Engineer: Which surface of the target does this binder cover? The target is a DOMON domain-containing protein from a Myxococcales bacterium, with this sequence: MQCTTLFVVAMLVASGGCHRGETPVATRDGRATDDPVARTRPADAASPVPEATNLMNATLDWTITRGADSLHVEYALHNGSARTIWVVDEMLVWAQGGLARASKAMIVRNGAAADVASLFRGNLDIPSHDDHPNPSPGMRPVAAGASITGAADIPLPLTAWHPYHPEKMEPLRPGLRRAELEIQVLDSQGTEDRDWEYVTLADGSRVATPYYRVLATRAVVVHGPIEDLP
The binder is an 86-residue minibinder, and it starts as: MEYTFPFMYKNHTYRVIVVKDGDIVYIYVFDLDDDDDDDEPDELFVVKTSDLPKDPPPTPGGFVKVEFDDGQVVFIPKQYYEELLK

In silico complex, binder last:
Amino acid sequence: MQCTTLFVVAMLVASGGCHRGETPVATRDGRATDDPVARTRPADAASPVPEATNLMNATLDWTITRGADSLHVEYALHNGSARTIWVVDEMLVWAQGGLARASKAMIVRNGAAADVASLFRGNLDIPSHDDHPNPSPGMRPVAAGASITGAADIPLPLTAWHPYHPEKMEPLRPGLRRAELEIQVLDSQGTEDRDWEYVTLADGSRVATPYYRVLATRAVVVHGPIEDLP
Amino acid sequence: MEYTFPFMYKNHTYRVIVVKDGDIVYIYVFDLDDDDDDDEPDELFVVKTSDLPKDPPPTPGGFVKVEFDDGQVVFIPKQYYEELLK
């Protein structure tokens, strides 16, 4: 007997069962409750406060080469931080027999600059929030100081593409000459057992998947150098 | 027969448990992005197999959109929905 992977969404149409039991506990006492803890003033913060993005300290190196019918991408992501990070680069798609890795796939979209395409791995739900679900993206752990590698093959001619909603992608702008590899990562700090889980794929292997709230609030994009399209 | 799986929809991650017991199908839905107690499902559907729609429309990603008489909708992978109808 096989427990098959199902994608099921249940919606309560036009049902708004919100509960509003709020009792603010506030009395207008003056500032007399300010205790002497203020006299333990922290040391002067003359040092700059680190930027939030620098806490990840991840770097992404990559190459793009032209084959006959595709562009081949190879990358290495290095974790320069003191903590394990999650690299959200396992693209999962619904295939025959269940959920599977799309190991060669990569989202293709317009980049920030007019002549740059974005090559992206991360949250698969970007172009659609409407009437269909998506599987959660998968992620891989990278220990402090370690690196991982990945690869993808992007069909030519280069077109905007998404594994679930290719027809909903904004067309690529004309005149693209360069590309930028972008990969989402999560800092493992503050990630609790209830923020992710393992999913068993059709081939029996397992992949870690984050919950949406950690993707939406804590995931950051790591950018590779902008490269010329070959 | 029992299936358990997560998915993302409209900015939430859900876990669904589908249990078929004879001619009754139970569908439990848990919102994993909710800070509430996870012991109680956010939704429960109880449907006779004979009342399941026979030809629900497909959606992107290999799902079918199953709409019930009360207007509620459940998305199920096409091949697994076919197993439920058997």

Analyst: It covers a surface made of several patches. One is the target's loop from Asp131 to Pro137, rich in proline. Beside it lie Tyr211, Tyr212 and Arg213, then a strand with Glu197 and Val199, and finally Trp94. In the starting model, the binder's first strand runs along much of this: Pro6 meets Val199, Phe7 meets Pro133, and Met8 pairs backbone to backbone with Asn134. Thr13 and Asp33 reach the Tyr211 to Arg213 stretch, Arg15 forms a salt bridge with Glu197, Phe75 lies on the proline-rich loop, and Pro77 and Tyr80 sit against Trp94. These structures and binding effects are all computed estimates, and only experiments could confirm them.

Engineer: The first mutant is N11K+D21E, with one change in a loop and one in strand 2. Does it bind the target more tightly than the starting design does?

Analyst: Yes, more tightly, by prediction, so it becomes the current lead. Asn11 hydrogen-bonds to the target's Tyr212 and packs against it; Lys11 keeps only the packing. Residue 21 has no steady target contact either way. Lysine's longer chain may cover the tyrosine well, but the two changes come together and neither can be credited alone.

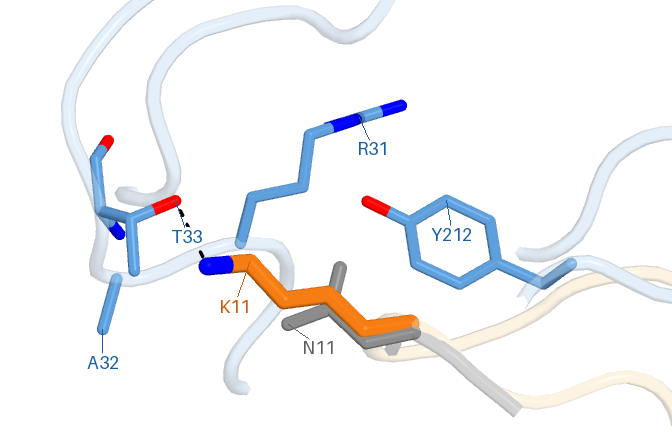
Close-up of N11K, with the old side chain gray, the new one orange and the target's Arg31, Ala32, Thr33 and Tyr212 blue. Only one of the repeated predictions is pictured each time, with dashes for its possible hydrogen bonds; the text follows the consensus of the predictions, so the two can differ.

Engineer: Next is D70S, in a binder loop. How does it alter the way the binder recognises the target?

Analyst: Recognition is predicted to be unchanged, and the current lead stays. Neither Asp70 nor Ser70 has a steady contact with the target, so losing this negative charge probably matters little to the interface.

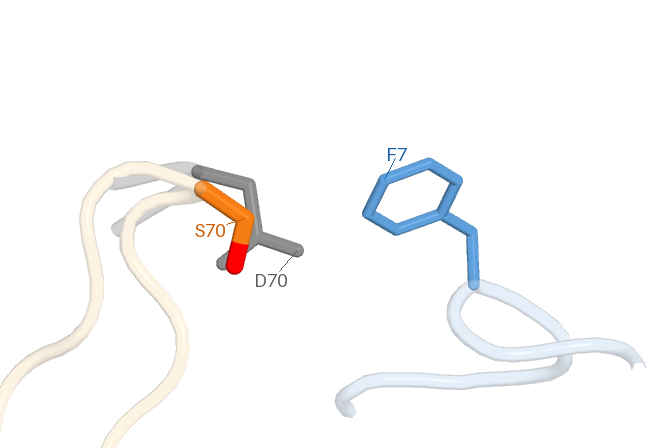
Close-up of D70S, with the target's Phe7 drawn.

Engineer: Now F75L, in strand 6, facing the proline-rich loop. What is the expected effect on binding, in short?

Analyst: Expected to have no effect; the lead stands. Phe75 packs on the target's His132 and Pro133. Leu75 gives up the histidine but touches Pro133, Asn134 and Pro135. Leucine is also nonpolar, which may be why the swap is tolerated in this background.

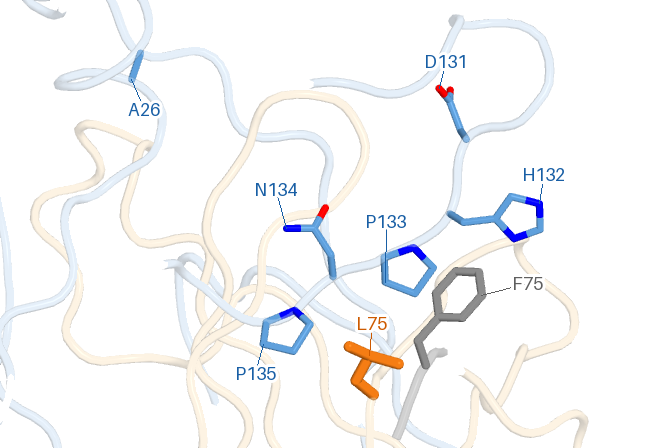
Close-up of F75L, with the target's Ala26 and Asp131 to Pro135 drawn.

Engineer: The mutant D33G+V46P changes a loop residue and a strand 4 residue. Does it bind more tightly than the current lead?

Analyst: No, much less tightly, according to the model, and it is set aside. Asp33's side chain hydrogen-bonds to the backbone of the target's Arg213 and packs on that residue. Gly33 has no side chain to do this and keeps only a hydrogen bond from its own backbone. That loss may contribute, but so may a proline placed in a strand, even though residue 46 has no steady target contact. The pair leaves the two unseparated.

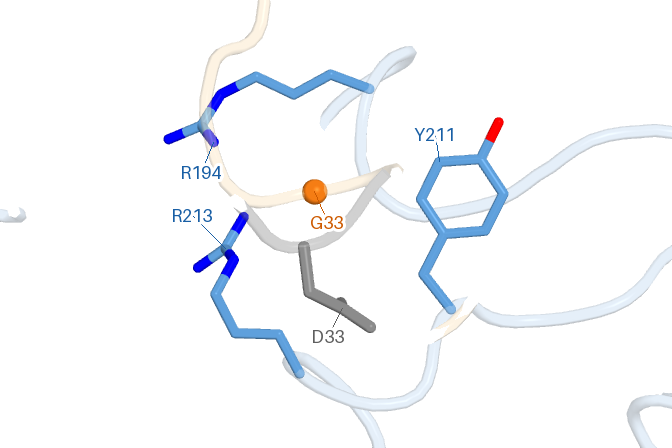
Close-up of D33G, with the target's Arg194, Tyr211 and Arg213 drawn.

Engineer: Q72A is a change in strand 6. How does it affect recognition?

Analyst: The prediction shows recognition unchanged, and the lead is kept. Residue 72 makes no steady target contact as glutamine or as alanine, so the interface probably has little at stake there.

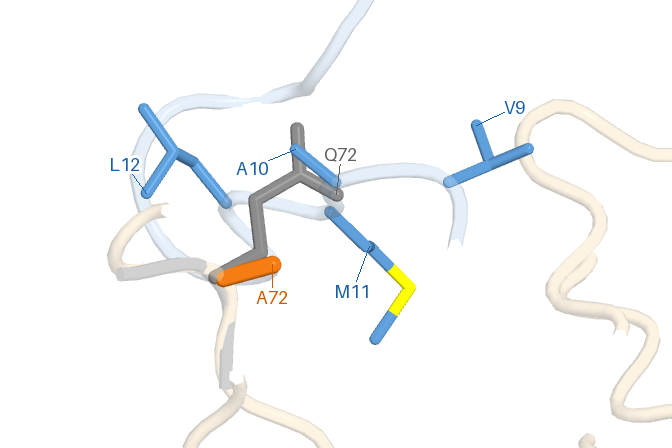
Close-up of Q72A, with the target's Val9, Ala10, Met11 and Leu12 drawn.

Engineer: V46G+D70E returns to two earlier positions, one in strand 4 and one in a loop. What is its expected effect on binding?

Analyst: Expected to have no effect, so the lead does not move. Neither position steadily touches the target before or after. The binder's Lys10 picks up packing on the target's Asp131, without any predicted gain. Asp to Glu at least preserves the charge at residue 70.

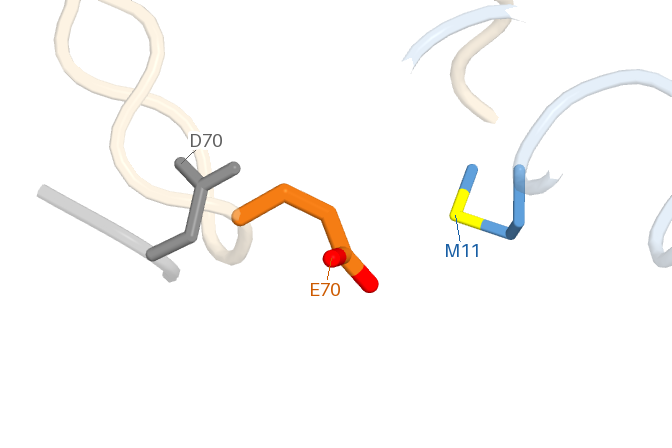
Close-up of D70E, with the target's Met11 drawn.

Engineer: F68S replaces a phenylalanine in strand 5. Does this mutant bind more tightly than the lead?

Analyst: No, less tightly, by prediction, and the lead remains. Residue 68 has no steady target contact in either form, so the cause is not a lost direct contact. Swapping a large nonpolar side chain for a small polar one may weaken the binder's own packing. Met8 also loses its contact with the target's Pro137.

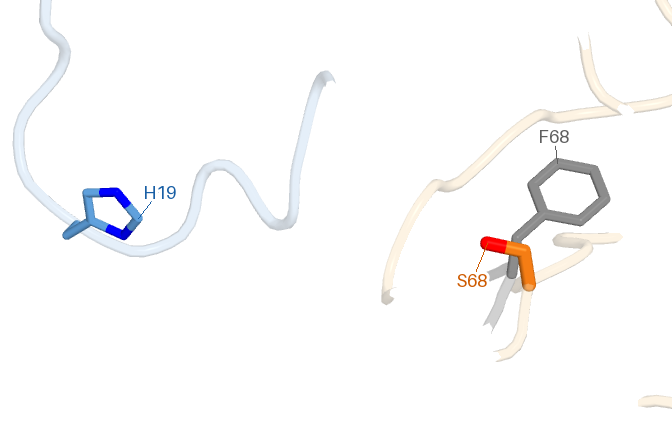
Close-up of F68S, with the target's His19 drawn.

Engineer: D33E+F75Y alters the loop acid and the strand 6 aromatic together. How does recognition change?

Analyst: Recognition is predicted to worsen, and the mutant is not kept. The contacts don't explain this. Glu33 still packs on the target's Arg213, gains a salt bridge with it, and hydrogen-bonds to the backbone of both Tyr212 and Arg213. Tyr75 keeps His132 and Pro133 and adds a hydrogen bond to the backbone of Asp131. The list grows while predicted binding falls, and the pair doesn't show which change is at fault.

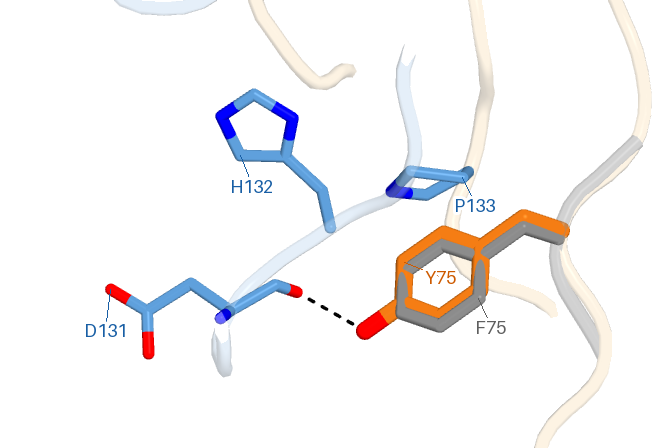
Close-up of F75Y, with the target's Asp131, His132 and Pro133 drawn.

Engineer: F75T puts a smaller side chain at that same strand 6 position. What is the expected effect?

Analyst: Expected to diminish binding, and by a large margin, so the lead stays. Phe75 covers the target's His132 and Pro133, whereas Thr75 reaches only Pro133. Threonine is small, partly polar and has no ring, so it probably fills this spot poorly.

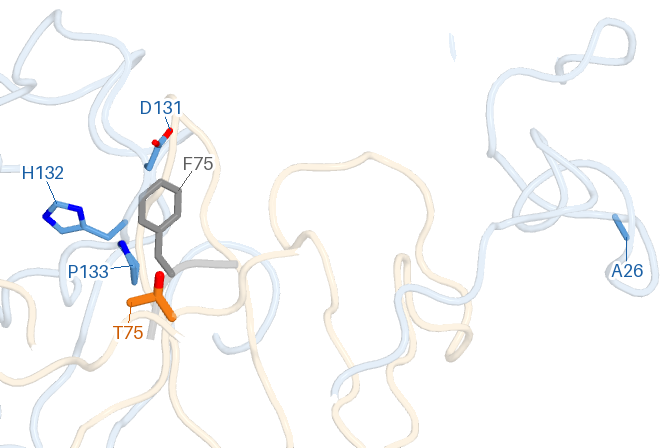
Close-up of F75T, with the target's Ala26, Asp131, His132 and Pro133 drawn.

Engineer: F68R+P77N pairs the strand 5 phenylalanine with a strand 6 proline. Does it bind more tightly than the lead?

Analyst: No, less tightly, the model suggests, and the lead is unchanged. Arg68, like Phe68, has no steady target contact. Pro77 packs on the target's Trp94, but Asn77 does not, and nearby Tyr80 lets go of that tryptophan too. A polar asparagine may suit the tryptophan less well, though the arginine could equally be responsible.

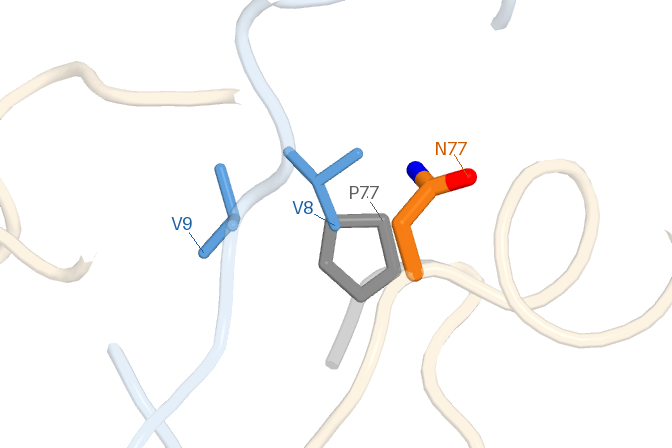
Close-up of P77N, with the target's Val8 and Val9 drawn.

Engineer: F7M sits in strand 1, against the proline-rich loop. How does it alter recognition?

Analyst: Recognition improves, by prediction, and F7M joins the current lead. Met7 packs on the target's Pro133 just as Phe7 does, while neighbouring Tyr9 loses Asp131. These contacts don't account for the gain; methionine's flexible nonpolar chain may simply fit better.

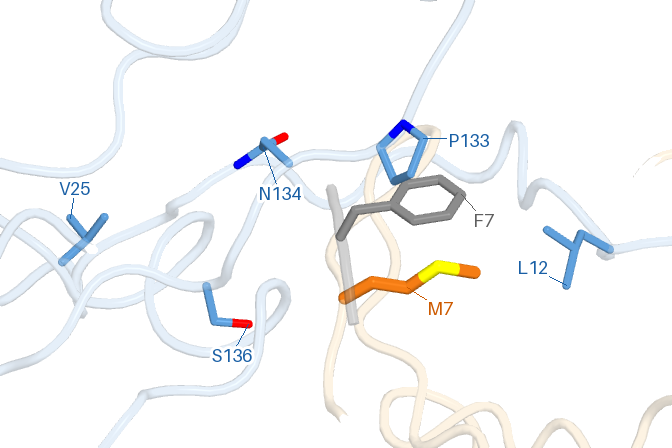
Close-up of F7M, with the target's Leu12, Val25, Pro133, Asn134 and Ser136 drawn.

Engineer: On that new lead, P77M changes the proline that faces Trp94. What is the expected effect on binding?

Analyst: Expected to diminish binding, so Pro77 stays. Met77 still packs on the target's Trp94 and even adds Leu99, but the binder settles into a different pose. The larger, more flexible side chain may disturb the fit, and the extra contact doesn't make up for it.

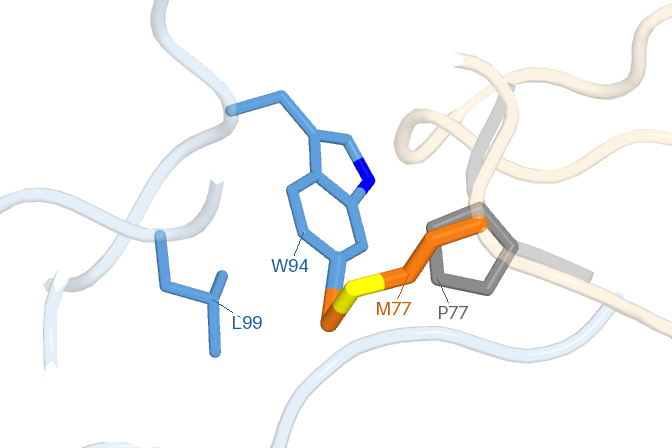
Close-up of P77M, with the target's Trp94 and Leu99 drawn.

Engineer: M7D+K11I revisits strand 1 and the loop after it. Does it bind more tightly than the lead?

Analyst: No, far less tightly, and the prediction can't even settle on a reliable pose. In the lead, Met7 packs on the target's Pro133 and Lys11 on Tyr212. A charged aspartate is probably a poor substitute for a nonpolar side chain against proline, but the pair doesn't isolate it. The lead stays.

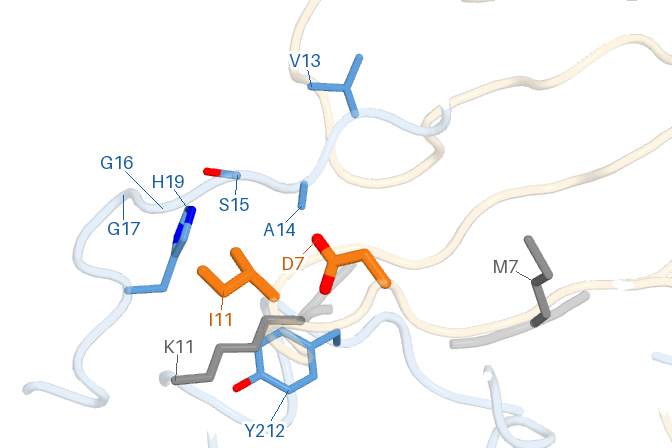
Close-up of M7D and K11I, with the target's Val13 to Gly17, His19 and Tyr212 drawn.

Engineer: L44A+F75M combines a strand 4 change with another at residue 75. How does recognition fare?

Analyst: Recognition worsens sharply in the prediction, and the mutant is dropped. Residue 44 has only a marginal target contact in both forms. Met75 keeps the target's Pro133 but loses His132, perhaps because it has no aromatic ring. Still, L44A may share the blame.

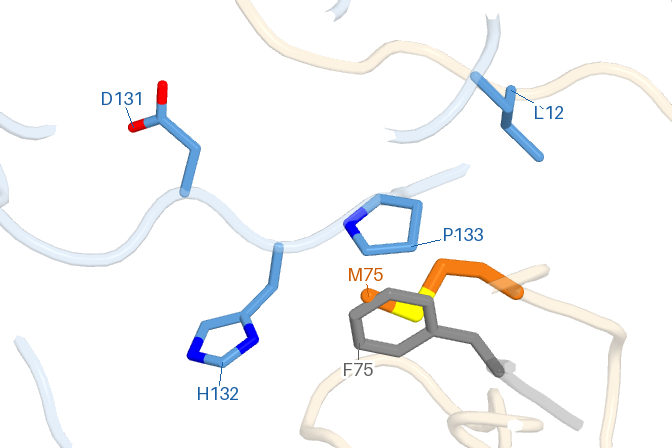
Close-up of F75M, with the target's Leu12, Asp131, His132 and Pro133 drawn.

Engineer: F75L comes up again, this time on the lead that carries Met7. What is the expected effect here?

Analyst: Expected to diminish binding, and strongly, unlike the same change on the earlier lead. Phe75 is retained. Here Leu75 touches only the target's Pro133, without the Asn134 and Pro135 contacts it made before, and Phe63 loses Asn134. The smaller side chain may be harder to accommodate in this background.

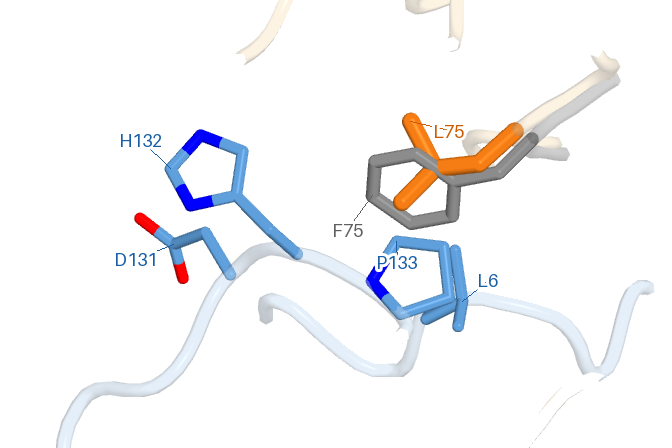
Close-up of F75L on the later lead, with the target's Leu6, Asp131, His132 and Pro133 drawn.

Engineer: F45Y adds a hydroxyl to a strand 4 phenylalanine. Does it bind more tightly than the lead?

Analyst: No, just as tightly, by prediction, so the lead is unaltered. Neither Phe45 nor Tyr45 holds a steady target contact, and the two side chains are similar in size and both aromatic.

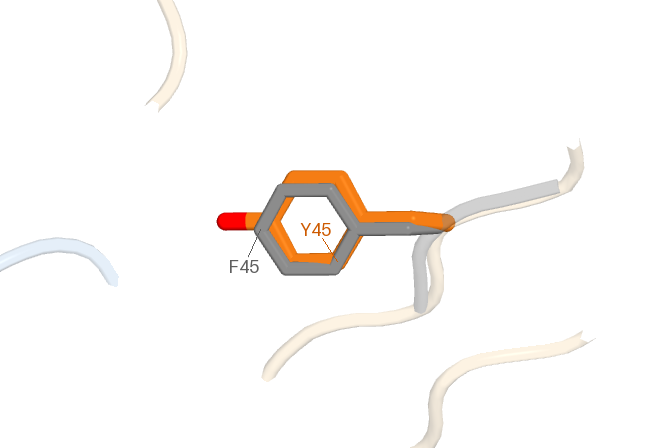
Close-up of F45Y, where no target residue is close enough to be drawn.

Engineer: P6L lies in strand 1, over the target's Val199. How does it alter recognition?

Analyst: Recognition is predicted to improve, and P6L becomes part of the lead. Pro6 packs on the target's Val199; Leu6 packs on Val199 and Glu197. Leucine's longer nonpolar chain probably covers more of this strand. Met7 and Val29 also gain contact with the target's Phe7, and Pro60 with Tyr164.

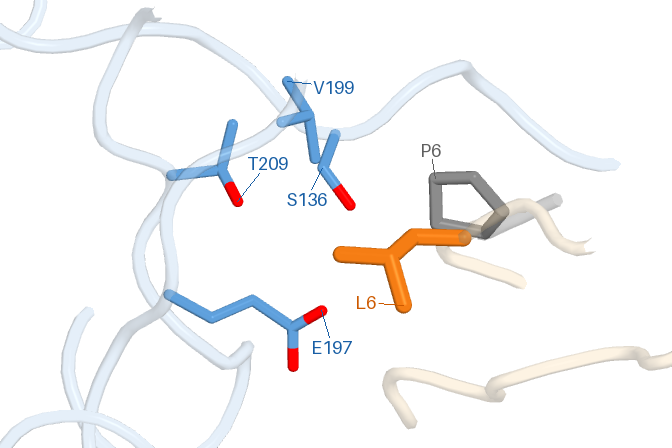
Close-up of P6L, with the target's Ser136, Glu197, Val199 and Thr209 drawn.

Engineer: Which design finishes as the best, and how does it compare with the start?

Analyst: The P6L mutant does, carrying P6L, F7M, N11K and D21E together. It is predicted to bind far better than the starting design, and its modelled interface is confident. Its sequence is: MEYTFLMMYKKHTYRVIVVKEGDIVYIYVFDLDDDDDDDEPDELFVVKTSDLPKDPPPTPGGFVKVEFDDGQVVFIPKQYYEELLK

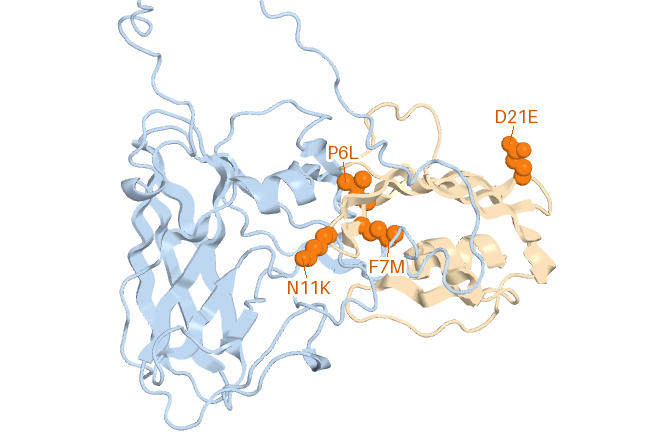
The whole final complex, with the target pale blue, the binder pale orange and the side chains that differ from the start shown as orange spheres.

Engineer: What does this target want from a binder?

Analyst: The predictions favor a nonpolar first strand: leucine at residue 6 over Val199 and Glu197, and methionine at residue 7 against Pro133. Residue 75 is best kept as phenylalanine, covering His132 and Pro133. Threonine fails there on its own, leucine is tolerated in only one background, and tyrosine and methionine were tried only alongside other changes. Proline suits residue 77, beside Trp94, better than methionine does; asparagine also does worse, but together with F68R.

Keeping Asp33 near Arg213 looks prudent, though both replacements came in pairs. Lysine at residue 11 goes with a gain shared with D21E. Phe68 deserves keeping even without touching the target. Met8, Thr13 and Arg15 hold contacts in the final model but were never varied, so their importance is inferred.

What to avoid is a small polar side chain at residue 75 and, more tentatively, a charge at residue 7. Changes at residues 70 and 72 appear neutral, as does tyrosine at 45. And a longer contact list is no guarantee: D33E+F75Y and P77M both add contacts and are still predicted to bind less well.